Side-chain replacements in a helical minibinder against an ester cyclase

The surface this binder covers combines greasy and polar ground. Methionines, leucine and isoleucines from a helix and nearby loops form a hydrophobic patch, while a short stretch of strand and loop and a helix bearing charged side chains lie alongside. The target is an ester cyclase from a Dehalococcoidia bacterium, possibly one domain of a larger protein, and the binder is an 80-residue miniprotein that meets it with two helices.

Target sequence: MSIEEENKATLLHFYELFNQNKPDKCNELVAPEFISHRTTGDISREDLIKGITMLFTAFPDFKATIEHLVAEGNMIAYREICIGTHKGEFMGIAPTRKRVEMINTSILKIIDGKWVEAWPTLDLMRLMQQLGAIPSQ

Starting binder sequence: SNNPGLTGEEILIKEKAKQILDALHELYQALVELLIILFSAASSESSGKKKKDLEDKEKDTKKMLRETIKMMQAAAALMQ

Here is the predicted structure of the unmutated complex.
Amino acid sequence: MSIEEENKATLLHFYELFNQNKPDKCNELVAPEFISHRTTGDISREDLIKGITMLFTAFPDFKATIEHLVAEGNMIAYREICIGTHKGEFMGIAPTRKRVEMINTSILKIIDGKWVEAWPTLDLMRLMQQLGAIPSQ
Amino acid sequence: SNNPGLTGEEILIKEKAKQILDALHELYQALVELLIILFSAASSESSGKKKKDLEDKEKDTKKMLRETIKMMQAAAALMQ
């Protein structure tokens, strides 16, 4: 099995655990030194895992589907689509009971079966529009 | 949608409203990240004054998120 095939398998296993709402198991696939490069700053492994907990509080039925998964060496690019129902408070938005599609496009580095570095892009404006917090175009 | 022409004033208002909405969206993103960090830090504390202080900062951050959403709604309405 190539390094690319192994890294794709690691990514898919992470999202299998995510879909089971097992953030502690997801944590085992992430290196202690992990950094996620967000738009306004970096977040740690602990922040990533706690962020997943916050997501499932807001969307208890979230399920992720992975699309357009490509790998070269230690680098992966993929599209993550989470679908679920807004049943808890999400980032200042009271529960709407609307079904949403949260899309994240990400570049990820995996070394020795562990996530070490990520560059996510989350479309928060589109999500806010789906929730009715901001008008649609 | 079916808008045959805008005055110079209407174009200027929409341009400023868009600039404001973009700035508020960036602020909203920063507040989301702050809330995650505060939630993570508070979760690491077992109990006591430090945990309570972090939880109070979470509440303040949630208030700021709600106010930012209201301002985004107002800016979006100006763009109509």

Every structure here is computed, and every effect on binding is a judgment from how the predicted interface scores, with nothing measured. Each mutant carries one replacement in the binder and is compared with the running best, which at first is the starting design.

1. What happens when S44T adds a methyl group to a serine in the binder's first helix? The mutant scores about level with the running best, and the replacement is not kept. Ser44 makes a hydrogen bond to the target's Glu46. Threonine preserves that bond and also rests against the glutamate. Both residues offer a hydroxyl to the acid, and the extra methyl seems to add little.

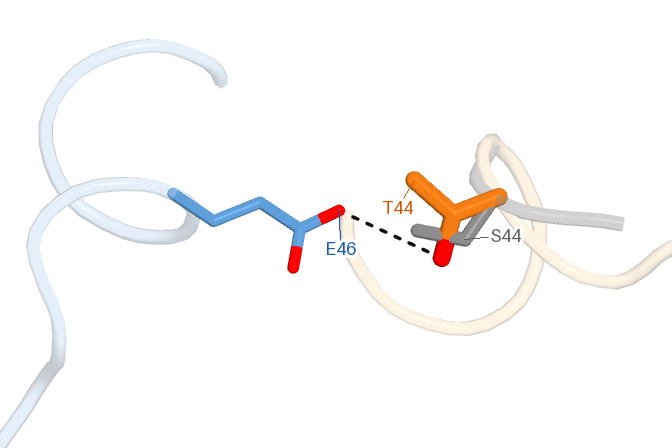
S44T beside the target's Glu46, with the old side chain in gray, the new one in orange and target residues in blue. The close-ups each come from a single predicted structure, whose polar contacts are dashed; a bond that most other predictions lack is treated as absent in the text.

2. How does F39E, an aromatic ring exchanged for an acid in the first helix, fare? It scores below the running best. Phe39 lies against the target's Lys50 and Met54. Glutamate reaches both and forms a salt bridge with the lysine, while the binder's Ser43 loses touch with that same lysine. An exposed salt bridge must compete with water, and it probably fails to repay the loss of a broad nonpolar face over the methionine and the lysine's carbon chain.

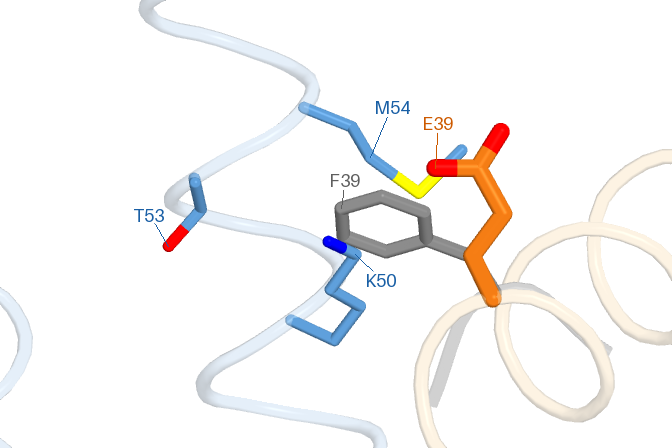
F39E with the target's Lys50, Thr53 and Met54.

3. What does I36W, which puts the largest side chain into the first helix, do? The score falls below that of the running best. Ile36 sits among the target's Asp47, Met54 and Met91. Tryptophan keeps these neighbors, adds Arg38, Gly51 and Leu55, and hydrogen-bonds to the backbone of Asp47. Elsewhere, the binder gains a hold on the target's Thr39, but its Leu21, His25 and Leu35 lose contact with the target's Met125, Leu124 and Met54, respectively. The bulky ring may shift the helix, improving its own surroundings at the expense of others.

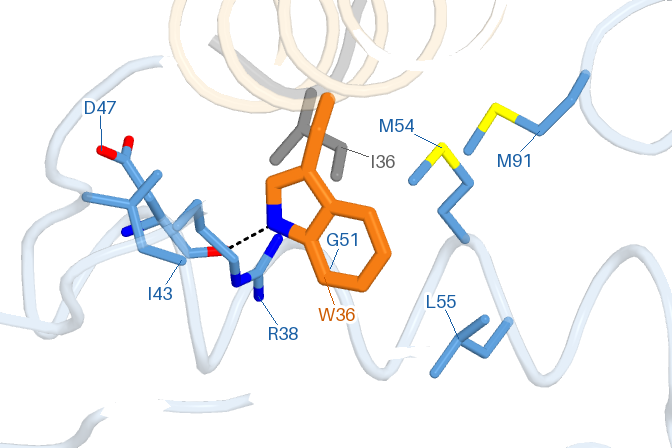
I36W among the target's Arg38, Ile43, Asp47, Gly51, Met54, Leu55 and Met91.

4. And S40D, one turn farther along that helix? This mutant scores far below the running best, and the prediction cannot place it reliably on the target. Ser40 hydrogen-bonds to the target's Asp47 and fits closely against that residue and Lys50. Aspartate would replace a hydrogen-bond donor with a negative charge facing another negative charge, with the target's Glu46 also nearby. Repulsion is the likely cause, although there is no trustworthy mutant structure to show it.

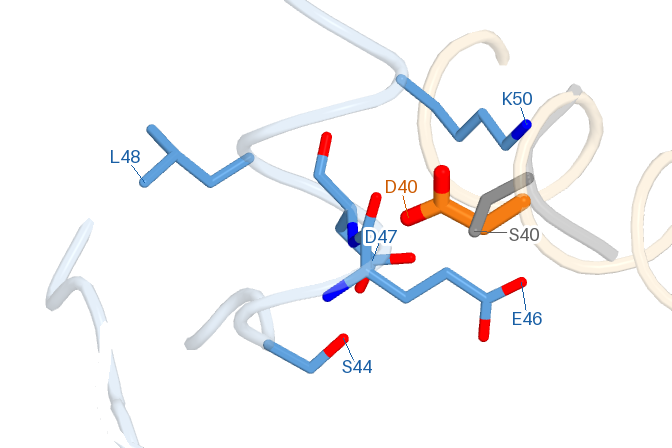
S40D laid onto the earlier design's pose, with the target's Ser44, Glu46, Asp47, Leu48 and Lys50.

5. What follows from Y28F, which removes only a hydroxyl from the first helix? The result is a score far below the running best, with no dependable binding arrangement. The ring of Tyr28 lies against the target's Leu124 and Met128, and the residue hydrogen-bonds to the backbone of the target's Met91. Phenylalanine has the ring but cannot make a side-chain hydrogen bond. So large a response to so small a change suggests that this bond helps fix the binder's position on the hydrophobic patch.

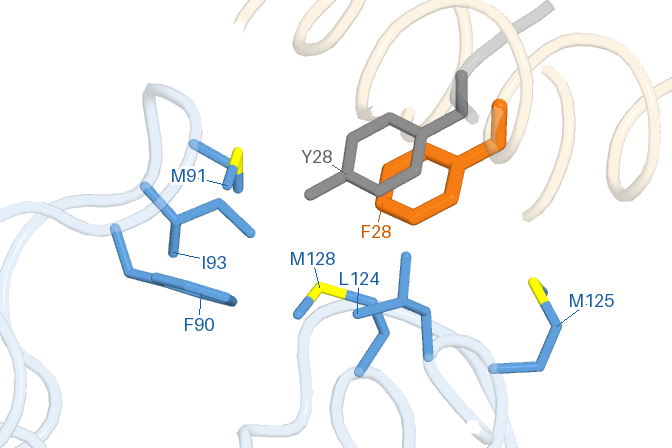
Y28F with the target's Phe90, Met91, Ile93, Leu124, Met125 and Met128.

6. Turning to the binder's second helix, how does L65R do? It lands far below the running best, and its position on the target becomes uncertain. Leu65 leans on the target's Met91, as do the binder's Val32 and Ile36. Arginine could in principle pair with the target's nearby Glu89, but it brings a long, charged group into a greasy cluster. Losing the leucine's fit and having to accommodate that charge plausibly explain the drop.

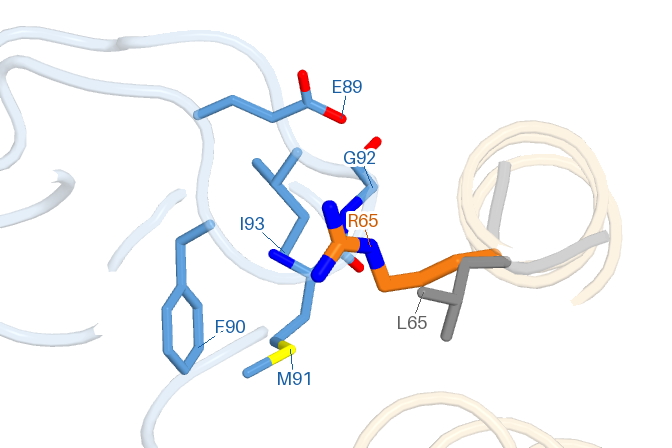
L65R laid onto the earlier design's pose, with the target's Glu89, Phe90, Met91, Gly92 and Ile93.

7. What comes of E33I, a charged residue in the first helix made hydrophobic? The mutant scores above the running best and takes its place, so later mutants carry Ile33. Glu33 lies against the target's Arg38 and hydrogen-bonds to Thr40. Isoleucine gives up that bond, stays against Arg38, and reaches the target's Gly41 and Ile43. The binder's Gln29 and Ala30 now make backbone hydrogen bonds with Thr40, though its Ile36 loses contact with the target's Met54. A branched nonpolar side chain appears to suit this strand surface and may let the helix settle closer to the loop. The nearby arginine does not seem to call for an acid.

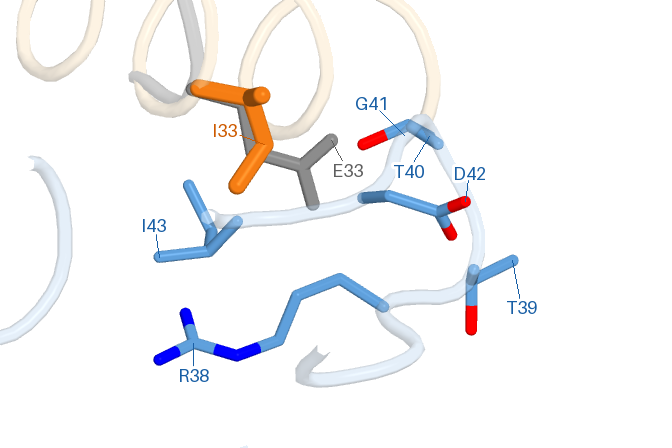
E33I with the target's Arg38, Thr39, Thr40, Gly41, Asp42 and Ile43.

8. How does the second helix respond to R66N? The mutant scores below the new running best. Arg66 forms a salt bridge with the target's Glu89 and lies across Gly92. The shorter, neutral asparagine instead hydrogen-bonds to the backbone of Gly92. The binder's Lys62 takes over the pairing with Glu89, and its Ile33 loses touch with the target's Gly41. Since a substitute salt bridge does not restore the score, arginine may matter for covering the loop as well as for its charge.

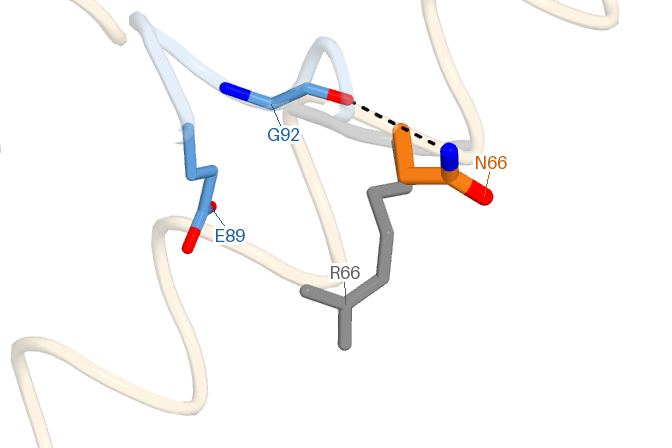
R66N with the target's Glu89 and Gly92.

9. What about Y28G, which removes the tyrosine side chain altogether? It scores far below the running best, and no credible docked arrangement emerges. Glycine offers neither the hydroxyl that reaches the backbone of the target's Met91 nor the ring that covers Leu124 and Met128, and it tends to destabilize helices. This mutant cannot separate those costs, but together with Y28F it points to a need for the complete tyrosine.

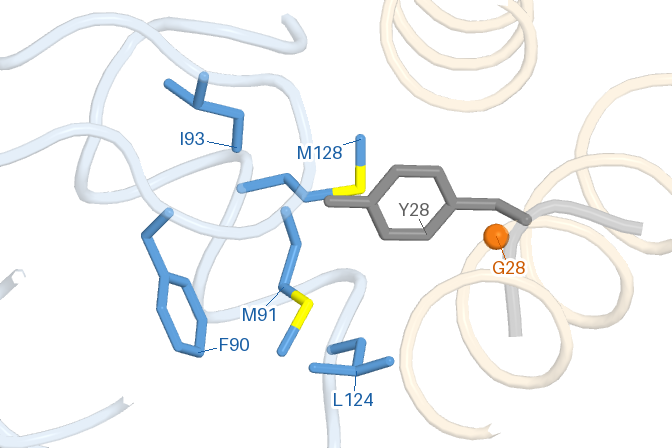
Y28G laid onto the earlier design's pose, with the target's Phe90, Met91, Ile93, Leu124 and Met128.

10. What is the effect of A76E, near the end of the second helix? Its score comes in below the running best. Ala76 touches the target's Pro135, and glutamate does too, without finding a polar partner. Meanwhile the binder's Leu21 and Met72 lose contact with the target's Met125, and its His25 with Leu124. A larger, charged side chain beside the proline may nudge the binder away from the hydrophobic patch.

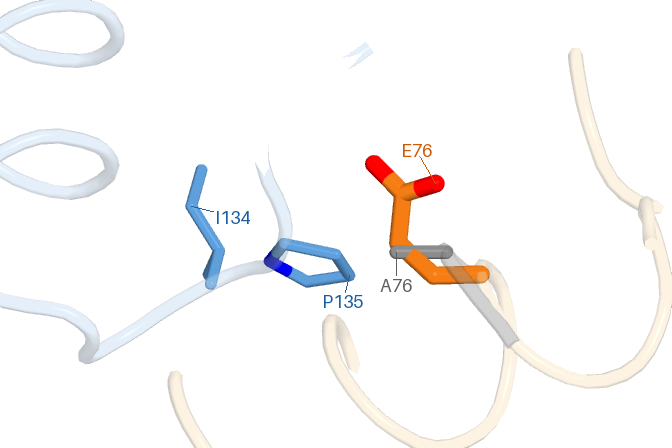
A76E with the target's Ile134 and Pro135.

11. Where does Q80S, at the binder's last residue, leave the design? It scores about the same as the running best, which stays unchanged. Gln80 only grazes the target's Pro135, and serine has no consistent contact with the target. A distant contact appears between the binder's Phe39 and the target's Thr53, without evident benefit. This chain end seems to contribute little to predicted binding.

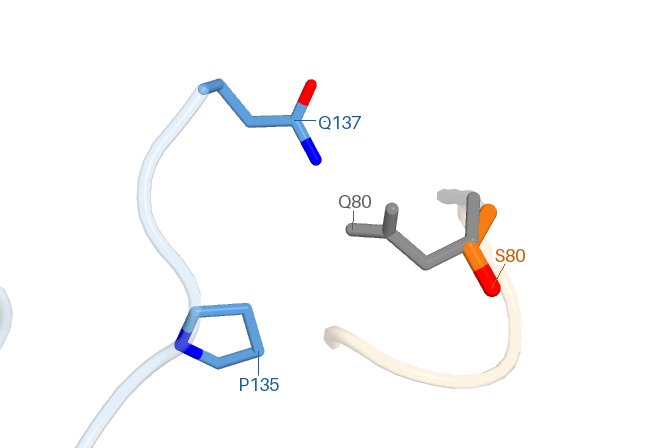
Q80S with the target's Pro135 and Gln137.

12. What does H25F, one ring exchanged for another in the first helix, bring? It scores above the running best and is carried forward alongside E33I. His25 lies against the target's Leu124 and Met125, and phenylalanine covers both while extending to Met128. A larger, nonpolar ring is a natural partner for leucine and for the flexible, polarizable methionines, which probably accounts for the gain. The binder's Leu21 and Met72 lose contact with Met125, so those particular contacts appear dispensable here.

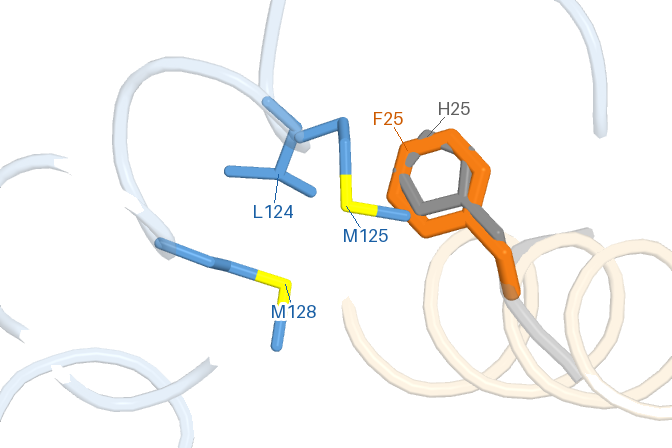
H25F with the target's Leu124, Met125 and Met128.

13. How does V32N, a polar replacement in the first helix, compare? It scores roughly even with the running best and is not adopted. Val32 and the asparagine both touch the target's Met91. The binder's Ile36 regains contact with the target's Met54, while its Ala30 no longer rests against Thr40. An amide beside a methionine might be expected to cost something, and the contacts do not clearly explain why it is tolerated.

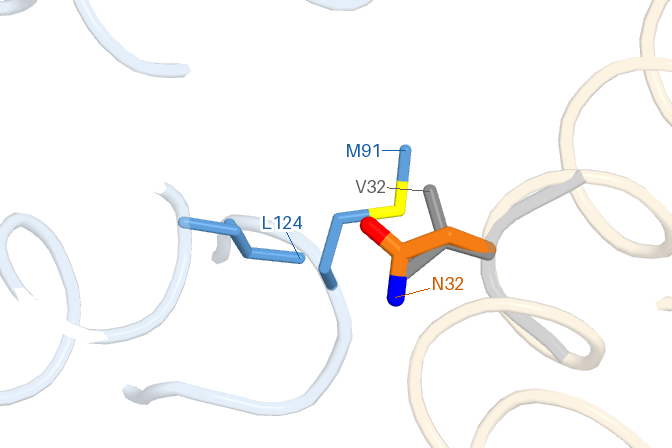
V32N with the target's Met91 and Leu124.

14. What happens with F25K, which puts a flexible, charged chain in place of the new ring? The mutant drops below the running best. Phe25 spans the target's Leu124, Met125 and Met128, whereas lysine holds only Met125. The binder's Tyr28, Gln29 and Val32 pick up contacts on this patch, but Gln29 loses its packing against the target's Thr40 and Ala30 loses its backbone hydrogen bond there. Lysine seems too narrow and too polar to cover the patch, and the adjustments around it do not compensate.

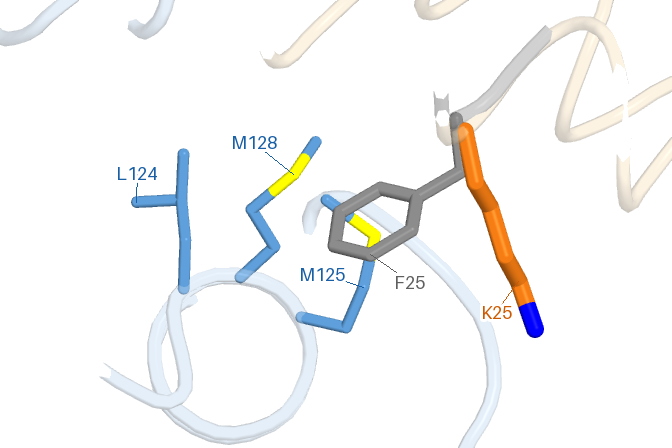
F25K with the target's Leu124, Met125 and Met128.

15. And M71L, in the second helix? Its score is essentially that of the running best, so methionine stays. Neither Met71 nor the leucine makes lasting contact with the target. Both are hydrophobic and comfortable in helices, and a conservative exchange away from the interface has little evident way to affect predicted binding.

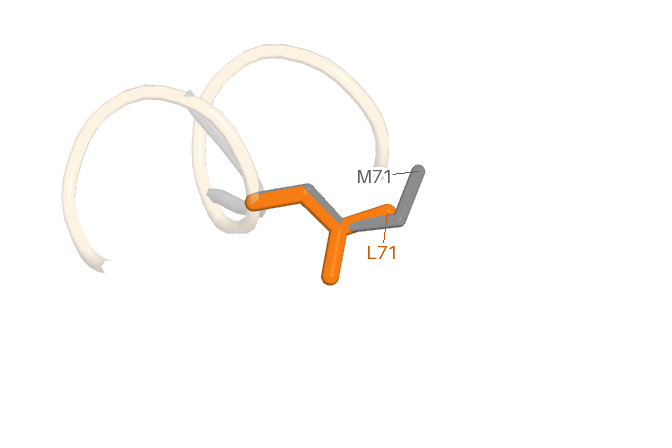
M71L, with no target residue close enough to be drawn.

16. What does L65V, a shorter hydrophobic residue in the second helix, produce? It scores below the running best. Leu65 sits firmly against the target's Met91, while valine only brushes Met91 and Gly92. The contact with the target's Met54 also passes from the binder's Leu35 to its Ile36. Valine probably lacks the reach, and it is less suited to helices. Taken with L65R, this suggests that the position needs both nonpolar character and enough length.

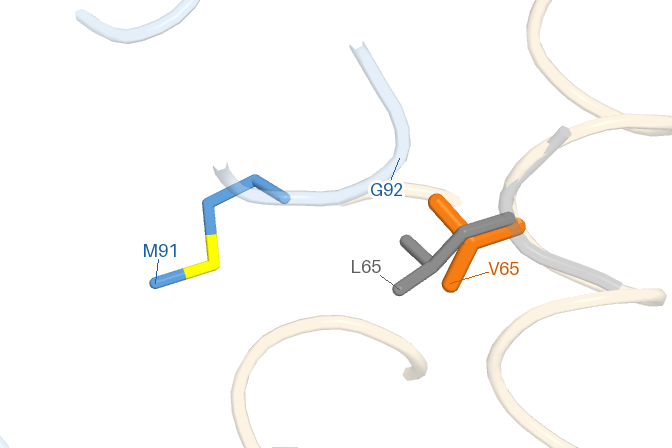
L65V with the target's Met91 and Gly92.

17. How does F25L, an aromatic residue exchanged for an aliphatic one, turn out? The score is below that of the running best. Leucine keeps the target's Leu124 and Met125 but misses Met128. Some contacts appear elsewhere, including the binder's Leu21 against Met125, but hydrogen bonds from its Ala30 to the target's Thr40 and from its Ser44 to Glu46 disappear. Histidine, lysine and leucine all fall short of Met128 and all score below phenylalanine, which suggests that the breadth of the nonpolar ring matters.

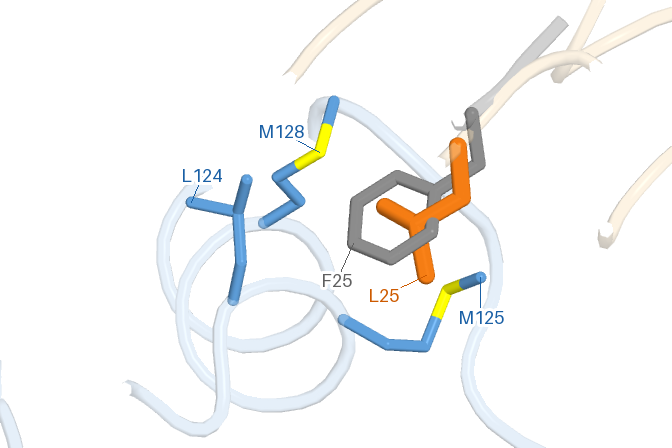
F25L with the target's Leu124, Met125 and Met128.

The best design overall is the starting binder with E33I and H25F. It scores above the start, and its interface is predicted with confidence.

Final binder sequence: SNNPGLTGEEILIKEKAKQILDALFELYQALVILLIILFSAASSESSGKKKKDLEDKEKDTKKMLRETIKMMQAAAALMQ

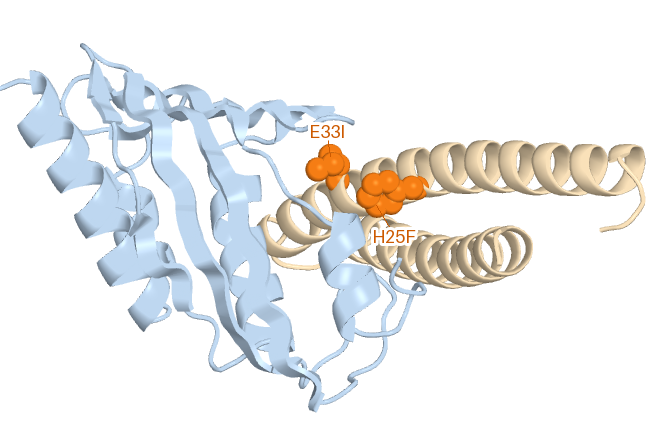
The whole final complex, with the target in pale blue, the binder in pale orange and the side chains that differ from the start as orange spheres.

What, then, does this target want from a binder? The predictions favor close nonpolar cover over its Met91, Leu124, Met125 and Met128. On the binder, that means a broad aromatic ring at position 25, a leucine at 65 long enough to reach Met91, and a tyrosine at 28 whose hydroxyl can bond to the Met91 backbone. Farther along the first helix, they favor isoleucine at 33 against the target's Arg38, Gly41 and Ile43, a moderately sized hydrophobic residue at 36, and phenylalanine at 39 over the target's Lys50 and Met54.

Among the polar contacts, the predictions favor serine at binder position 40 facing the target's Asp47, a hydroxyl at 44 for Glu46, and arginine at 66 for Glu89. Binder positions 32, 71 and 80 tolerate the replacements tried. They disfavor an acid facing the target's Asp47 or beside its Pro135, charges in place of the hydrophobic residues at binder positions 25, 39 and 65, tryptophan's bulk at 36, and any loss of the Tyr28 hydroxyl. An added salt bridge or hydrogen bond does not by itself improve predicted binding when it comes at the cost of the surrounding fit.